# Reading the interface between a minibinder and a RelE/ParE family toxin

The surface covered by this binder ran from a strand and its adjoining loop across a helical region, where nonpolar side chains lay among charged ones. It belonged to a type II toxin-antitoxin system RelE/ParE family toxin from Bacillota.

Target sequence: MLFVIEYYTENGICPVFDFIKDQSPKEQAKILREIDLLEEFGLSLGLPHIKKIQGYEDLWELRIKHSSNNFRIFYFCYTGGRFVLLHGIRKTTGKTPSKDLKIADKRRIKYLERSD

Starting binder, 66 residues: SEGEKQARLDDLQTIINPLRLIEAQLKAAIAETPPGSQDGKDRRAALGRLEAFIQKNLEGQRRVRQ

Here is the predicted structure of the unmutated complex.
Amino acid sequence: MLFVIEYYTENGICPVFDFIKDQSPKEQAKILREIDLLEEFGLSLGLPHIKKIQGYEDLWELRIKHSSNNFRIFYFCYTGGRFVLLHGIRKTTGKTPSKDLKIADKRRIKYLERSD
Amino acid sequence: SEGEKQARLDDLQTIINPLRLIEAQLKAAIAETPPGSQDGKDRRAALGRLEAFIQKNLEGQRRVRQ
């Protein structure tokens, strides 16, 4: 089955691409490669690459490690094998801030409302 | 309608604009990286996939304009 990566957009902005744009070229290549792996393998990619977020209905994180830097791209699984990338962060401490999870979940809800 | 066409063109451009910036950044870094290095290979692979995605969105714009 072929999977599809979609990048969430709102008000003339693509938050995940803007996030990637702000990283170094070495980090950009690593992030883009991990997105390619998600597109190729989907949820069978498994740990440590992806993790389902507890406490949210359908929220996932793509986990990217490069040297001592850790990145997260939050996404959800839409119909037709489509993964919608919602929000990206550079993680500096152990737990993902709840603020960022709420941003991702709000975008998921807006996407679903637009698609109905 | 013309309004729906313009909104779709704008959505596609919203994707293309940051991709062009990332493309430029990767090209500049590749120019300073030994071509046989793993970094060079990784950056060229990322660039190739990025350019394919740009072309897909540009073709999408061309189809809407028809």

All structures here were computed, and each verdict rested on a prediction about the interface rather than a measured affinity.

The binder's first helix ran from the target's loop around Thr9, past Phe17 and Lys21, to Pro25. Its second helix met target Lys26, Ala29, Leu32 and Asp36, and reached Tyr7 and Phe17. Each candidate was built from and compared with the current lead, the best design up to that point, beginning with the starting binder.

## Charged and nonpolar contacts along both helices

With D39Y, the binder ranked far below the current lead in predicted binding. Asp39, in its second helix, had formed a salt bridge with target Lys26, whereas the tyrosine variant could not be placed reliably on the target. Tyrosine is bulky and uncharged, so the lost charge pairing was a plausible cause.

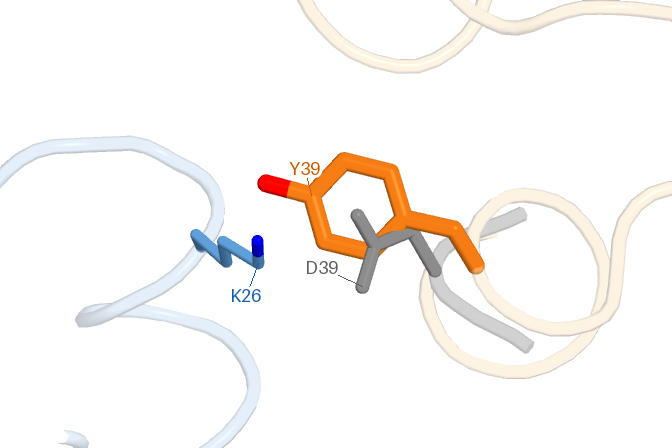
D39Y is overlaid on the earlier pose, with the old side chain gray, the new one orange and target Lys26 blue. Dashes in these pictures mark polar contacts in a single prediction; the description keeps to bonds found in a majority of the models.

The candidate carrying I22E, A46L and R49N was predicted to bind far more weakly than the current lead. Binder Ile22 had rested against target Ile20 and Lys21, Ala46 against target Ala29, and Arg49 had paired with target Asp36. No dependable arrangement emerged. Charge at a nonpolar contact, extra bulk and a lost salt bridge could each have contributed.

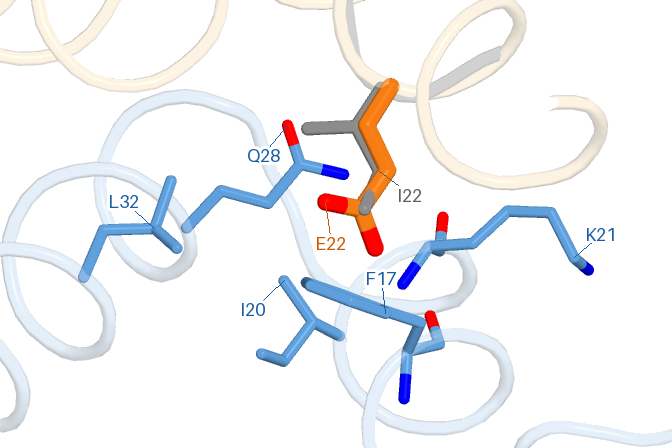
I22E is overlaid on the earlier pose near target Ile20, Lys21 and Gln28.

After D11E, I15K and P18A, the binder was expected to engage the target far less readily. In its first helix, Asp11 had made no steady contact, but Ile15 had touched target Thr9, Cys14 and Phe17, and binder Pro18 had shared that aromatic ring. The variant's position was uncertain. A charged lysine and a small alanine may have covered Phe17 poorly, though the changes were not separated.

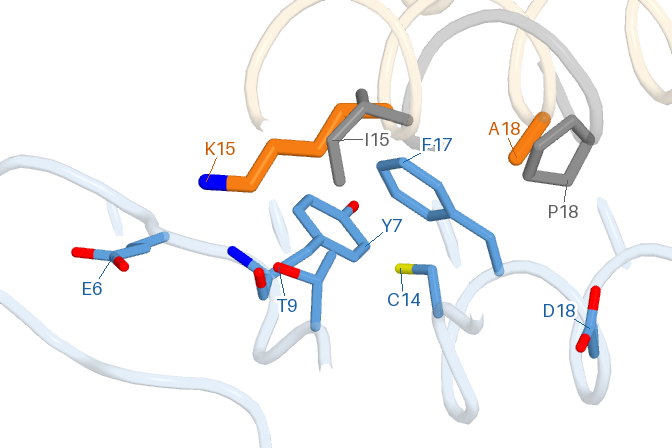
I15K and P18A appear near target Tyr7, Thr9, Cys14 and Phe17.

Predicted affinity with I22T, L50G and F53M was severely compromised. Besides Ile22, this replaced two residues of the binder's second helix: Leu50, which had met target Leu32, and Phe53, which had met target Tyr7 and Phe17. The complex could not be modelled with confidence. Losing so much nonpolar surface may have loosened the fit, and glycine also tends to destabilize helices.

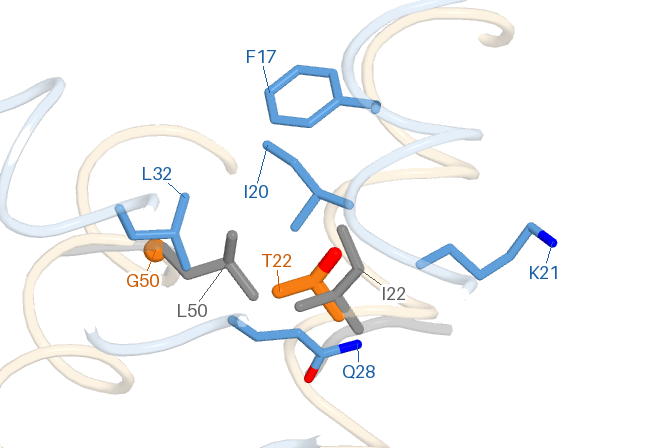
I22T and L50G are overlaid on the earlier pose near target Ile20, Lys21 and Leu32.

Set against the current lead, the variant with T14E, I15V and Q25V was computed to bind far more weakly. Binder Thr14 and Ile15 had lain along the target's loop, while Gln25 had hydrogen-bonded to target Gln28 and the backbone of Lys21. The model offered no trustworthy complex. A valine side chain cannot make those bonds, but the added charge or shortened side chain at the loop might also have mattered.

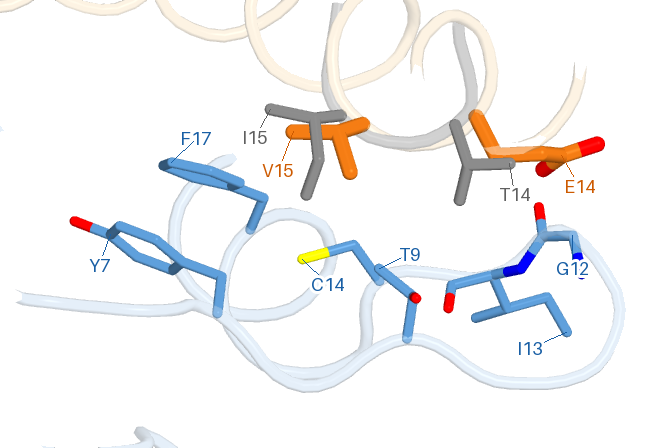
I15V and T14E are overlaid on the earlier pose beside target Thr9, Gly12, Ile13 and Cys14.

With L26R, predicted binding fell far below that of the current lead. Leu26, in the binder's first helix, had leaned on target Pro25, and the arginine variant found no reliable placement. A proline ring offers a small nonpolar surface with nothing to balance a charge, so it probably suited leucine better. The starting binder remained the lead.

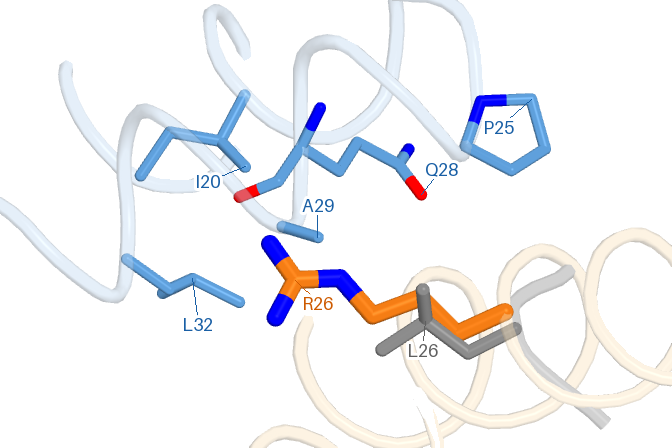
L26R is overlaid on the earlier pose near target Pro25, Gln28 and Ala29.

## Around target Tyr7, Phe17 and Lys21

The F53L candidate was predicted to bind far more strongly than the current lead and took its place. Binder Phe53 had pressed against target Tyr7 and Phe17, whereas leucine only grazed them. Lighter contact alone did not explain the gain. One possibility was that a side chain less bulky and rigid than phenylalanine let the helices settle more comfortably.

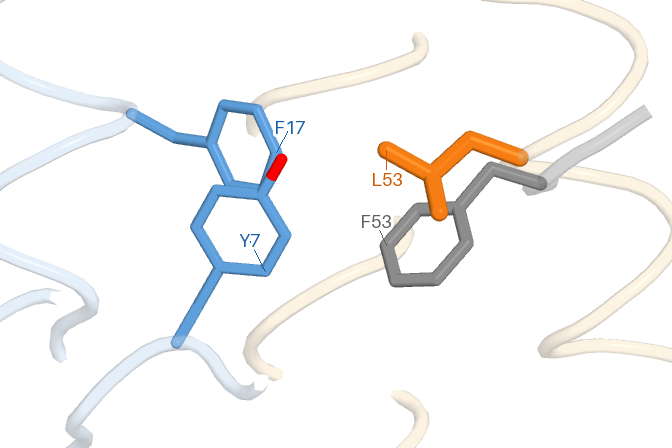
F53L is shown beside target Tyr7 and Phe17.

After L21I, the binder was expected to engage the target much as before. Both leucine and isoleucine at this first-helix position lay against target Lys21. They are equal in size, and either could presumably cover the hydrocarbon stretch of a lysine. The lead kept its leucine.

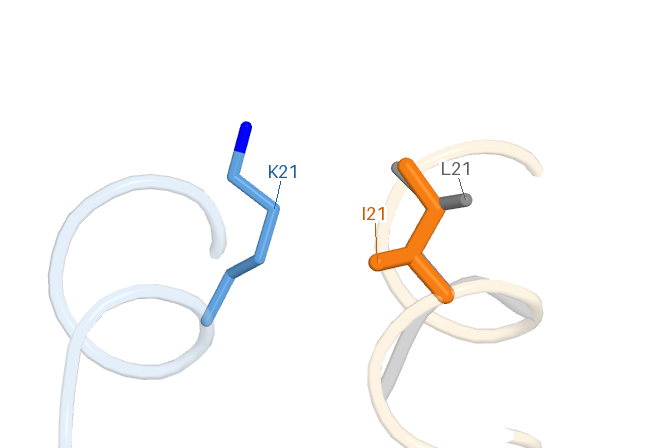
L21I is shown next to target Lys21.

## The target helix from Pro25 to Asp36

Predicted affinity with D11E and R43L improved, and both changes were carried forward. Binder residue 11 only brushed target Thr9 in either form, while Leu43, in the second helix, took over the arginine's contact with target Pro25. Leucine may have suited that nonpolar ring and removed a positive charge near target Lys26, but this candidate alone could not assign the credit. Elsewhere, binder Ile15 and Leu50 eased away from target Tyr7 and Leu32, respectively.

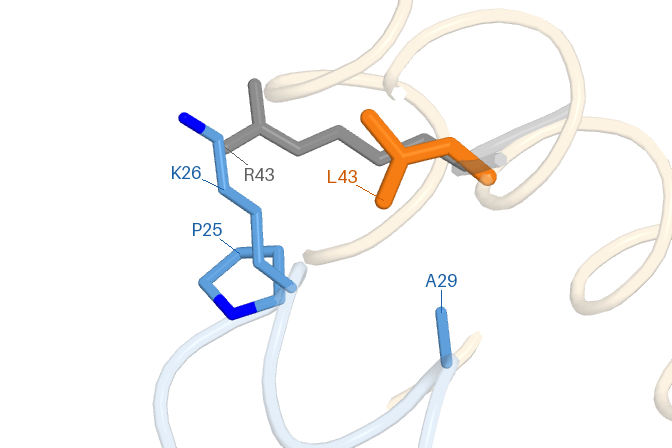
R43L appears with target Pro25, Lys26 and Ala29.

Compared with the current lead, the L50Q variant was modelled as a weaker binder. Old and new side chains alike made only glancing contact with target Leu32, so direct packing explained little. Like charges did come close elsewhere: binder Glu11 approached target Glu6, and binder Arg49 approached target Arg33. The polar glutamine may have shifted the fit unfavorably.

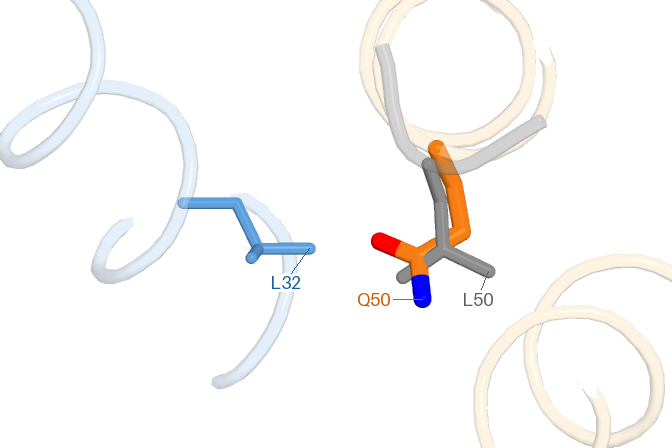
L50Q is shown near target Leu32.

With E11T, L43Y and R49V, the binder ranked alongside the current lead in predicted binding and was not adopted. Binder Thr11 still hardly reached target Thr9, while Tyr43 covered target Lys26 as well as Pro25. Binder Val49 touched target Asp36 without the former salt bridge, and Leu50 regained its contact with target Leu32. Added packing may have offset the lost charge pair, or that pair may have contributed little.

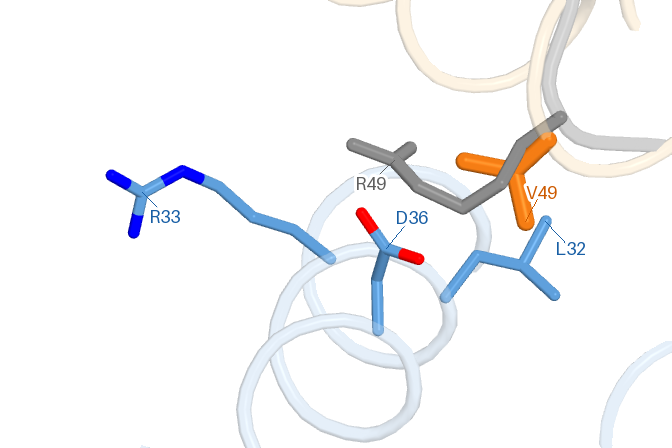
R49V appears with target Leu32, Arg33 and Asp36.

## The first helix's path and its neighbors

The I22D candidate was predicted to bind far more weakly than the current lead. Binder Ile22 had sat against target Ile20 and Lys21, and with aspartate the binder had no well-defined position. This single change pointed to a need for nonpolar contact here. A short, charged side chain is costly to remove from water, and the nearby lysine apparently did not compensate.

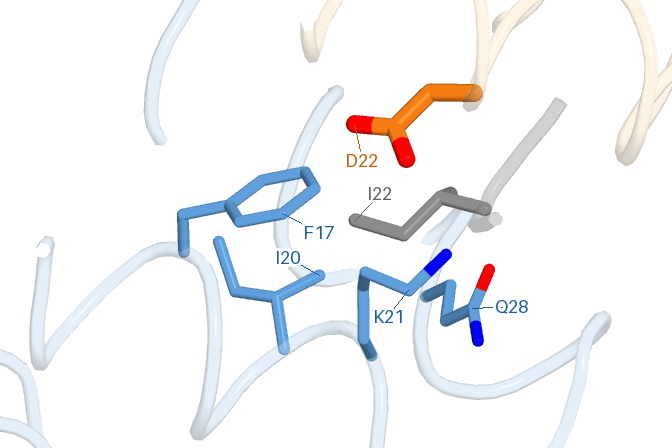
I22D is shown among target Phe17, Ile20, Lys21 and Gln28.

After T14L and Q25N, the binder was expected to engage the target far less readily. Binder Thr14 had touched target Thr9, Gly12, Ile13 and Cys14, but leucine kept only Thr9 and Gly12. Asn25, a carbon shorter than glutamine, lost the hydrogen bonds to target Lys21 and Gln28 and merely skimmed Pro25 and Gln28. Binder Ile22 gained contact with target Gln28, while Ile15 lost target Thr9. Either the poorer loop fit or the missing bonds could have been responsible.

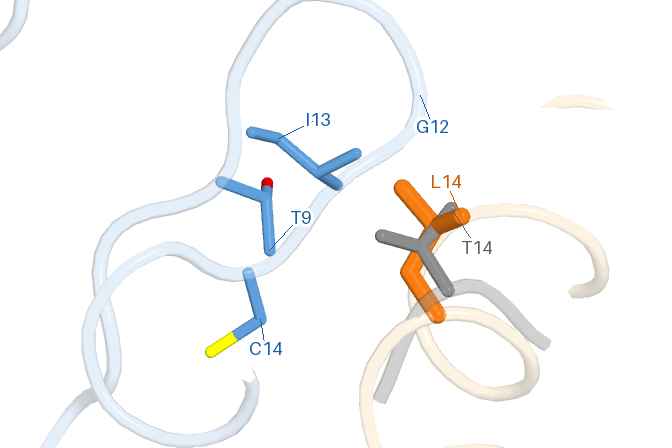
T14L is shown beside target Thr9, Gly12, Ile13 and Cys14.

Computed affinity for L19G, I22A and A46L dropped sharply. Binder Leu19 had covered target Phe17, Ile22 had met target Ile20 and Lys21, and Ala46 had faced target Ala29. No credible placement remained. Trimming the first helix may have left hollows, while enlarging residue 46 may have pushed the second helix away.

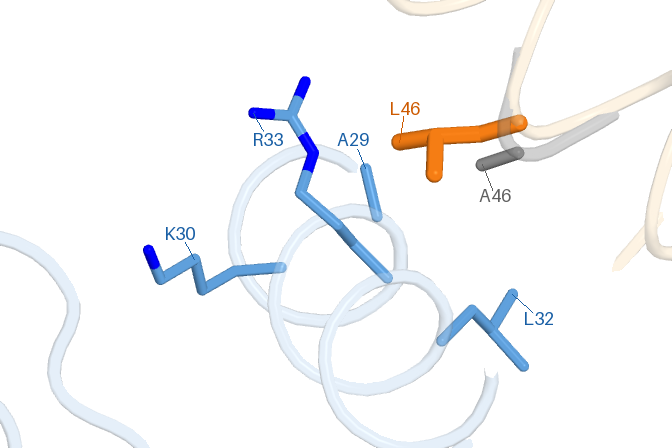
A46L is overlaid on the earlier pose near target Ala29, Lys30, Leu32 and Arg33.

The E11D variant and the current lead were predicted to bind about equally, so Glu11 stayed. Either acid made only faint contact with target Thr9. Because this candidate restored the original aspartate while keeping binder Leu43, it suggested that R43L had supplied most of the earlier paired gain.

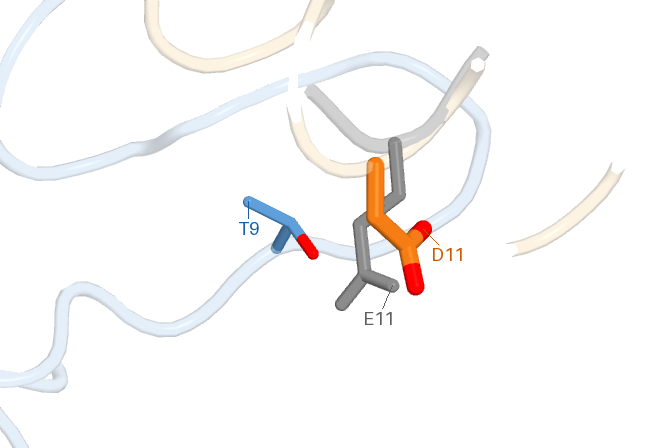
E11D is shown near target Thr9.

With I22M and L53M, the binder ranked level with the current lead in predicted binding, and neither change was kept. Binder Met22 retained target Ile20 and Lys21 and also reached Phe17 and Gln28. Binder Leu53, which in this lead rested on target Tyr7 and Phe17, gave way to a methionine touching only Phe17. Flexible nonpolar side chains seemed acceptable, although opposing effects could have cancelled.

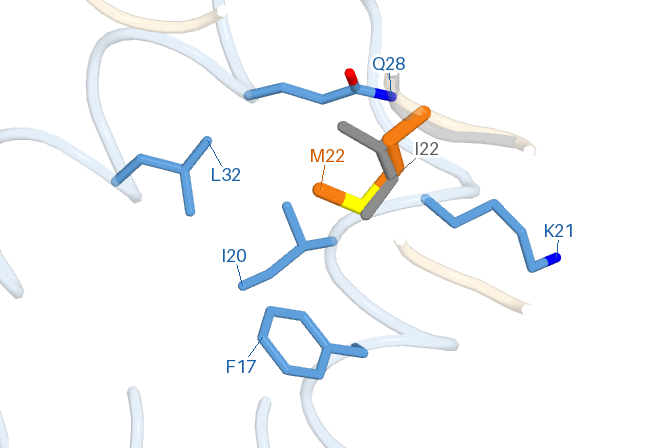
I22M appears among target Phe17, Ile20, Lys21 and Gln28.

The candidate with I15L, L21W and A46W was predicted to bind far more weakly than the current lead. Binder Ile15 had fitted against target Thr9, Cys14 and Phe17, Leu21 against target Lys21, and Ala46 against target Ala29. The new contacts could not be read reliably. Crowding by tryptophan was plausible, especially in place of alanine, but the altered branching at residue 15 could not be excluded.

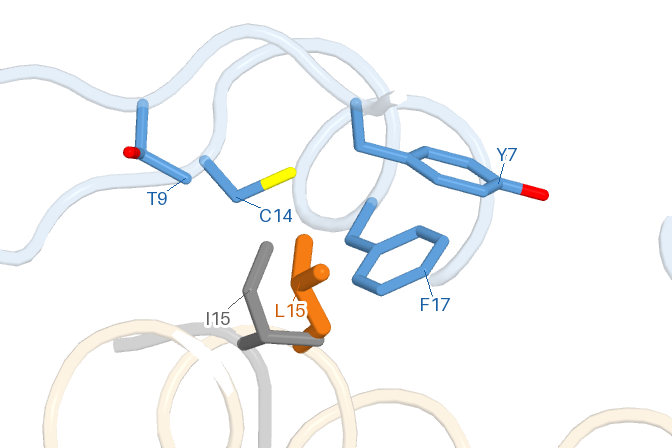
I15L is shown with target Tyr7, Thr9, Cys14 and Phe17.

After I22F and P34E, the binder was expected to bind far less readily. Residue 34, in the binder's loop, had no lasting target contact in either form. Binder Phe22 kept target Ile20 and Lys21 and added Gln28 and Leu32, while binder Gln25 and Leu26 gained packing against target Lys21 and Gln28. However, binder Thr14, Ile15 and Leu21 lost target Cys14, Phe17 and Lys21, respectively. The rigid ring may have tilted the first helix, gaining local contact at the expense of the wider fit.

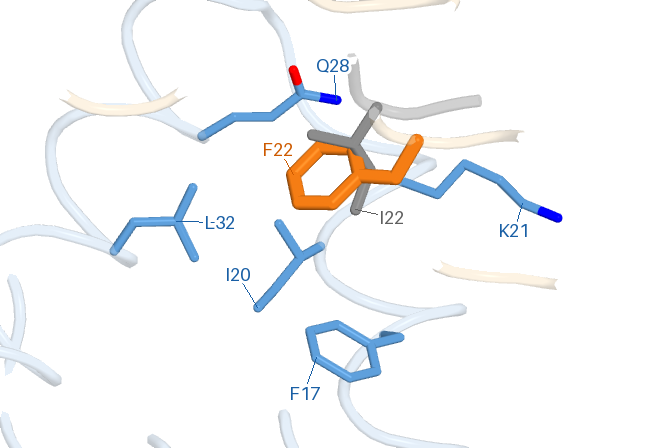
I22F appears among target Ile20, Lys21, Gln28 and Leu32.

Predicted affinity with D10N, L21I and L50V improved, making this candidate the lead. Binder residue 10 still made no steady target contact, Ile21 lay against target Lys21, and Val50, like leucine, scarcely met target Leu32. Binder Arg49 gained contact with that leucine, while Ile15 lost target Cys14. L21I alone had been neutral in an earlier lead, which hinted at the other changes or their combination, but the contacts gave no clear explanation.

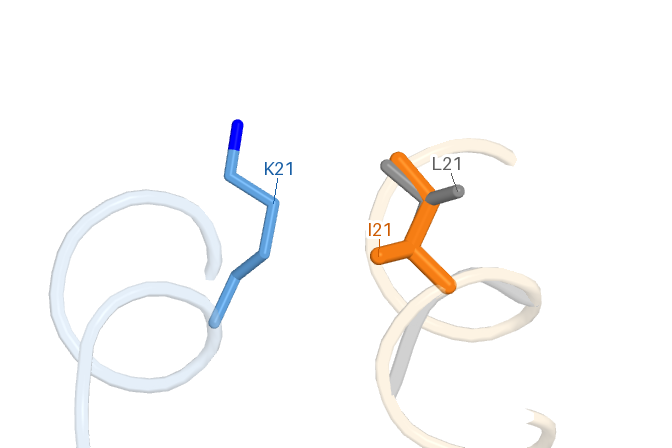
L21I is shown against target Lys21.

## The interface as a whole

That last candidate was the best overall and ranked far above the starting binder in predicted binding, with a confidently modelled interface. It carried D10N, D11E, L21I, R43L, L50V and F53L.

Final binder: SEGEKQARLNELQTIINPLRIIEAQLKAAIAETPPGSQDGKDLRAALGRVEALIQKNLEGQRRVRQ

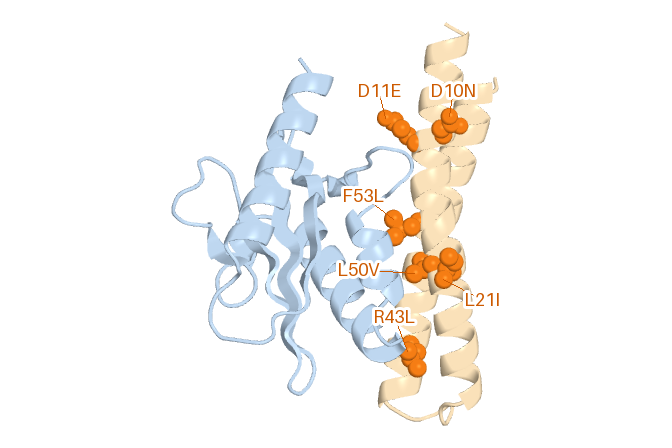
The final complex shows the target in pale blue and the binder in pale orange, with side chains that differ from the start as orange spheres.

The predictions favored a nonpolar stripe along the binder's first helix: Ile15, Pro18 and Leu19 around target Phe17, Ile22 against target Ile20 and Lys21, and Leu26 on target Pro25. Position 22 seemed to need a medium-sized nonpolar side chain such as isoleucine or methionine, while position 21 accepted leucine or isoleucine. In the second helix, they favored leucine over arginine at 43 and, most clearly, leucine over phenylalanine at 53.

The favored designs also kept binder Asp39 paired with target Lys26, Gln25 making its hydrogen bonds, Thr14 along the target's loop and a small Ala46 opposite target Ala29, although the last three were changed only in combinations. The salt bridge from binder Arg49 appeared more negotiable. The predictions argued against charge at 22 or 26, tyrosine at 39 and glutamine at 50, and, less certainly, against an aromatic ring at 22, bulk at 46 or trimming several nonpolar contacts at once.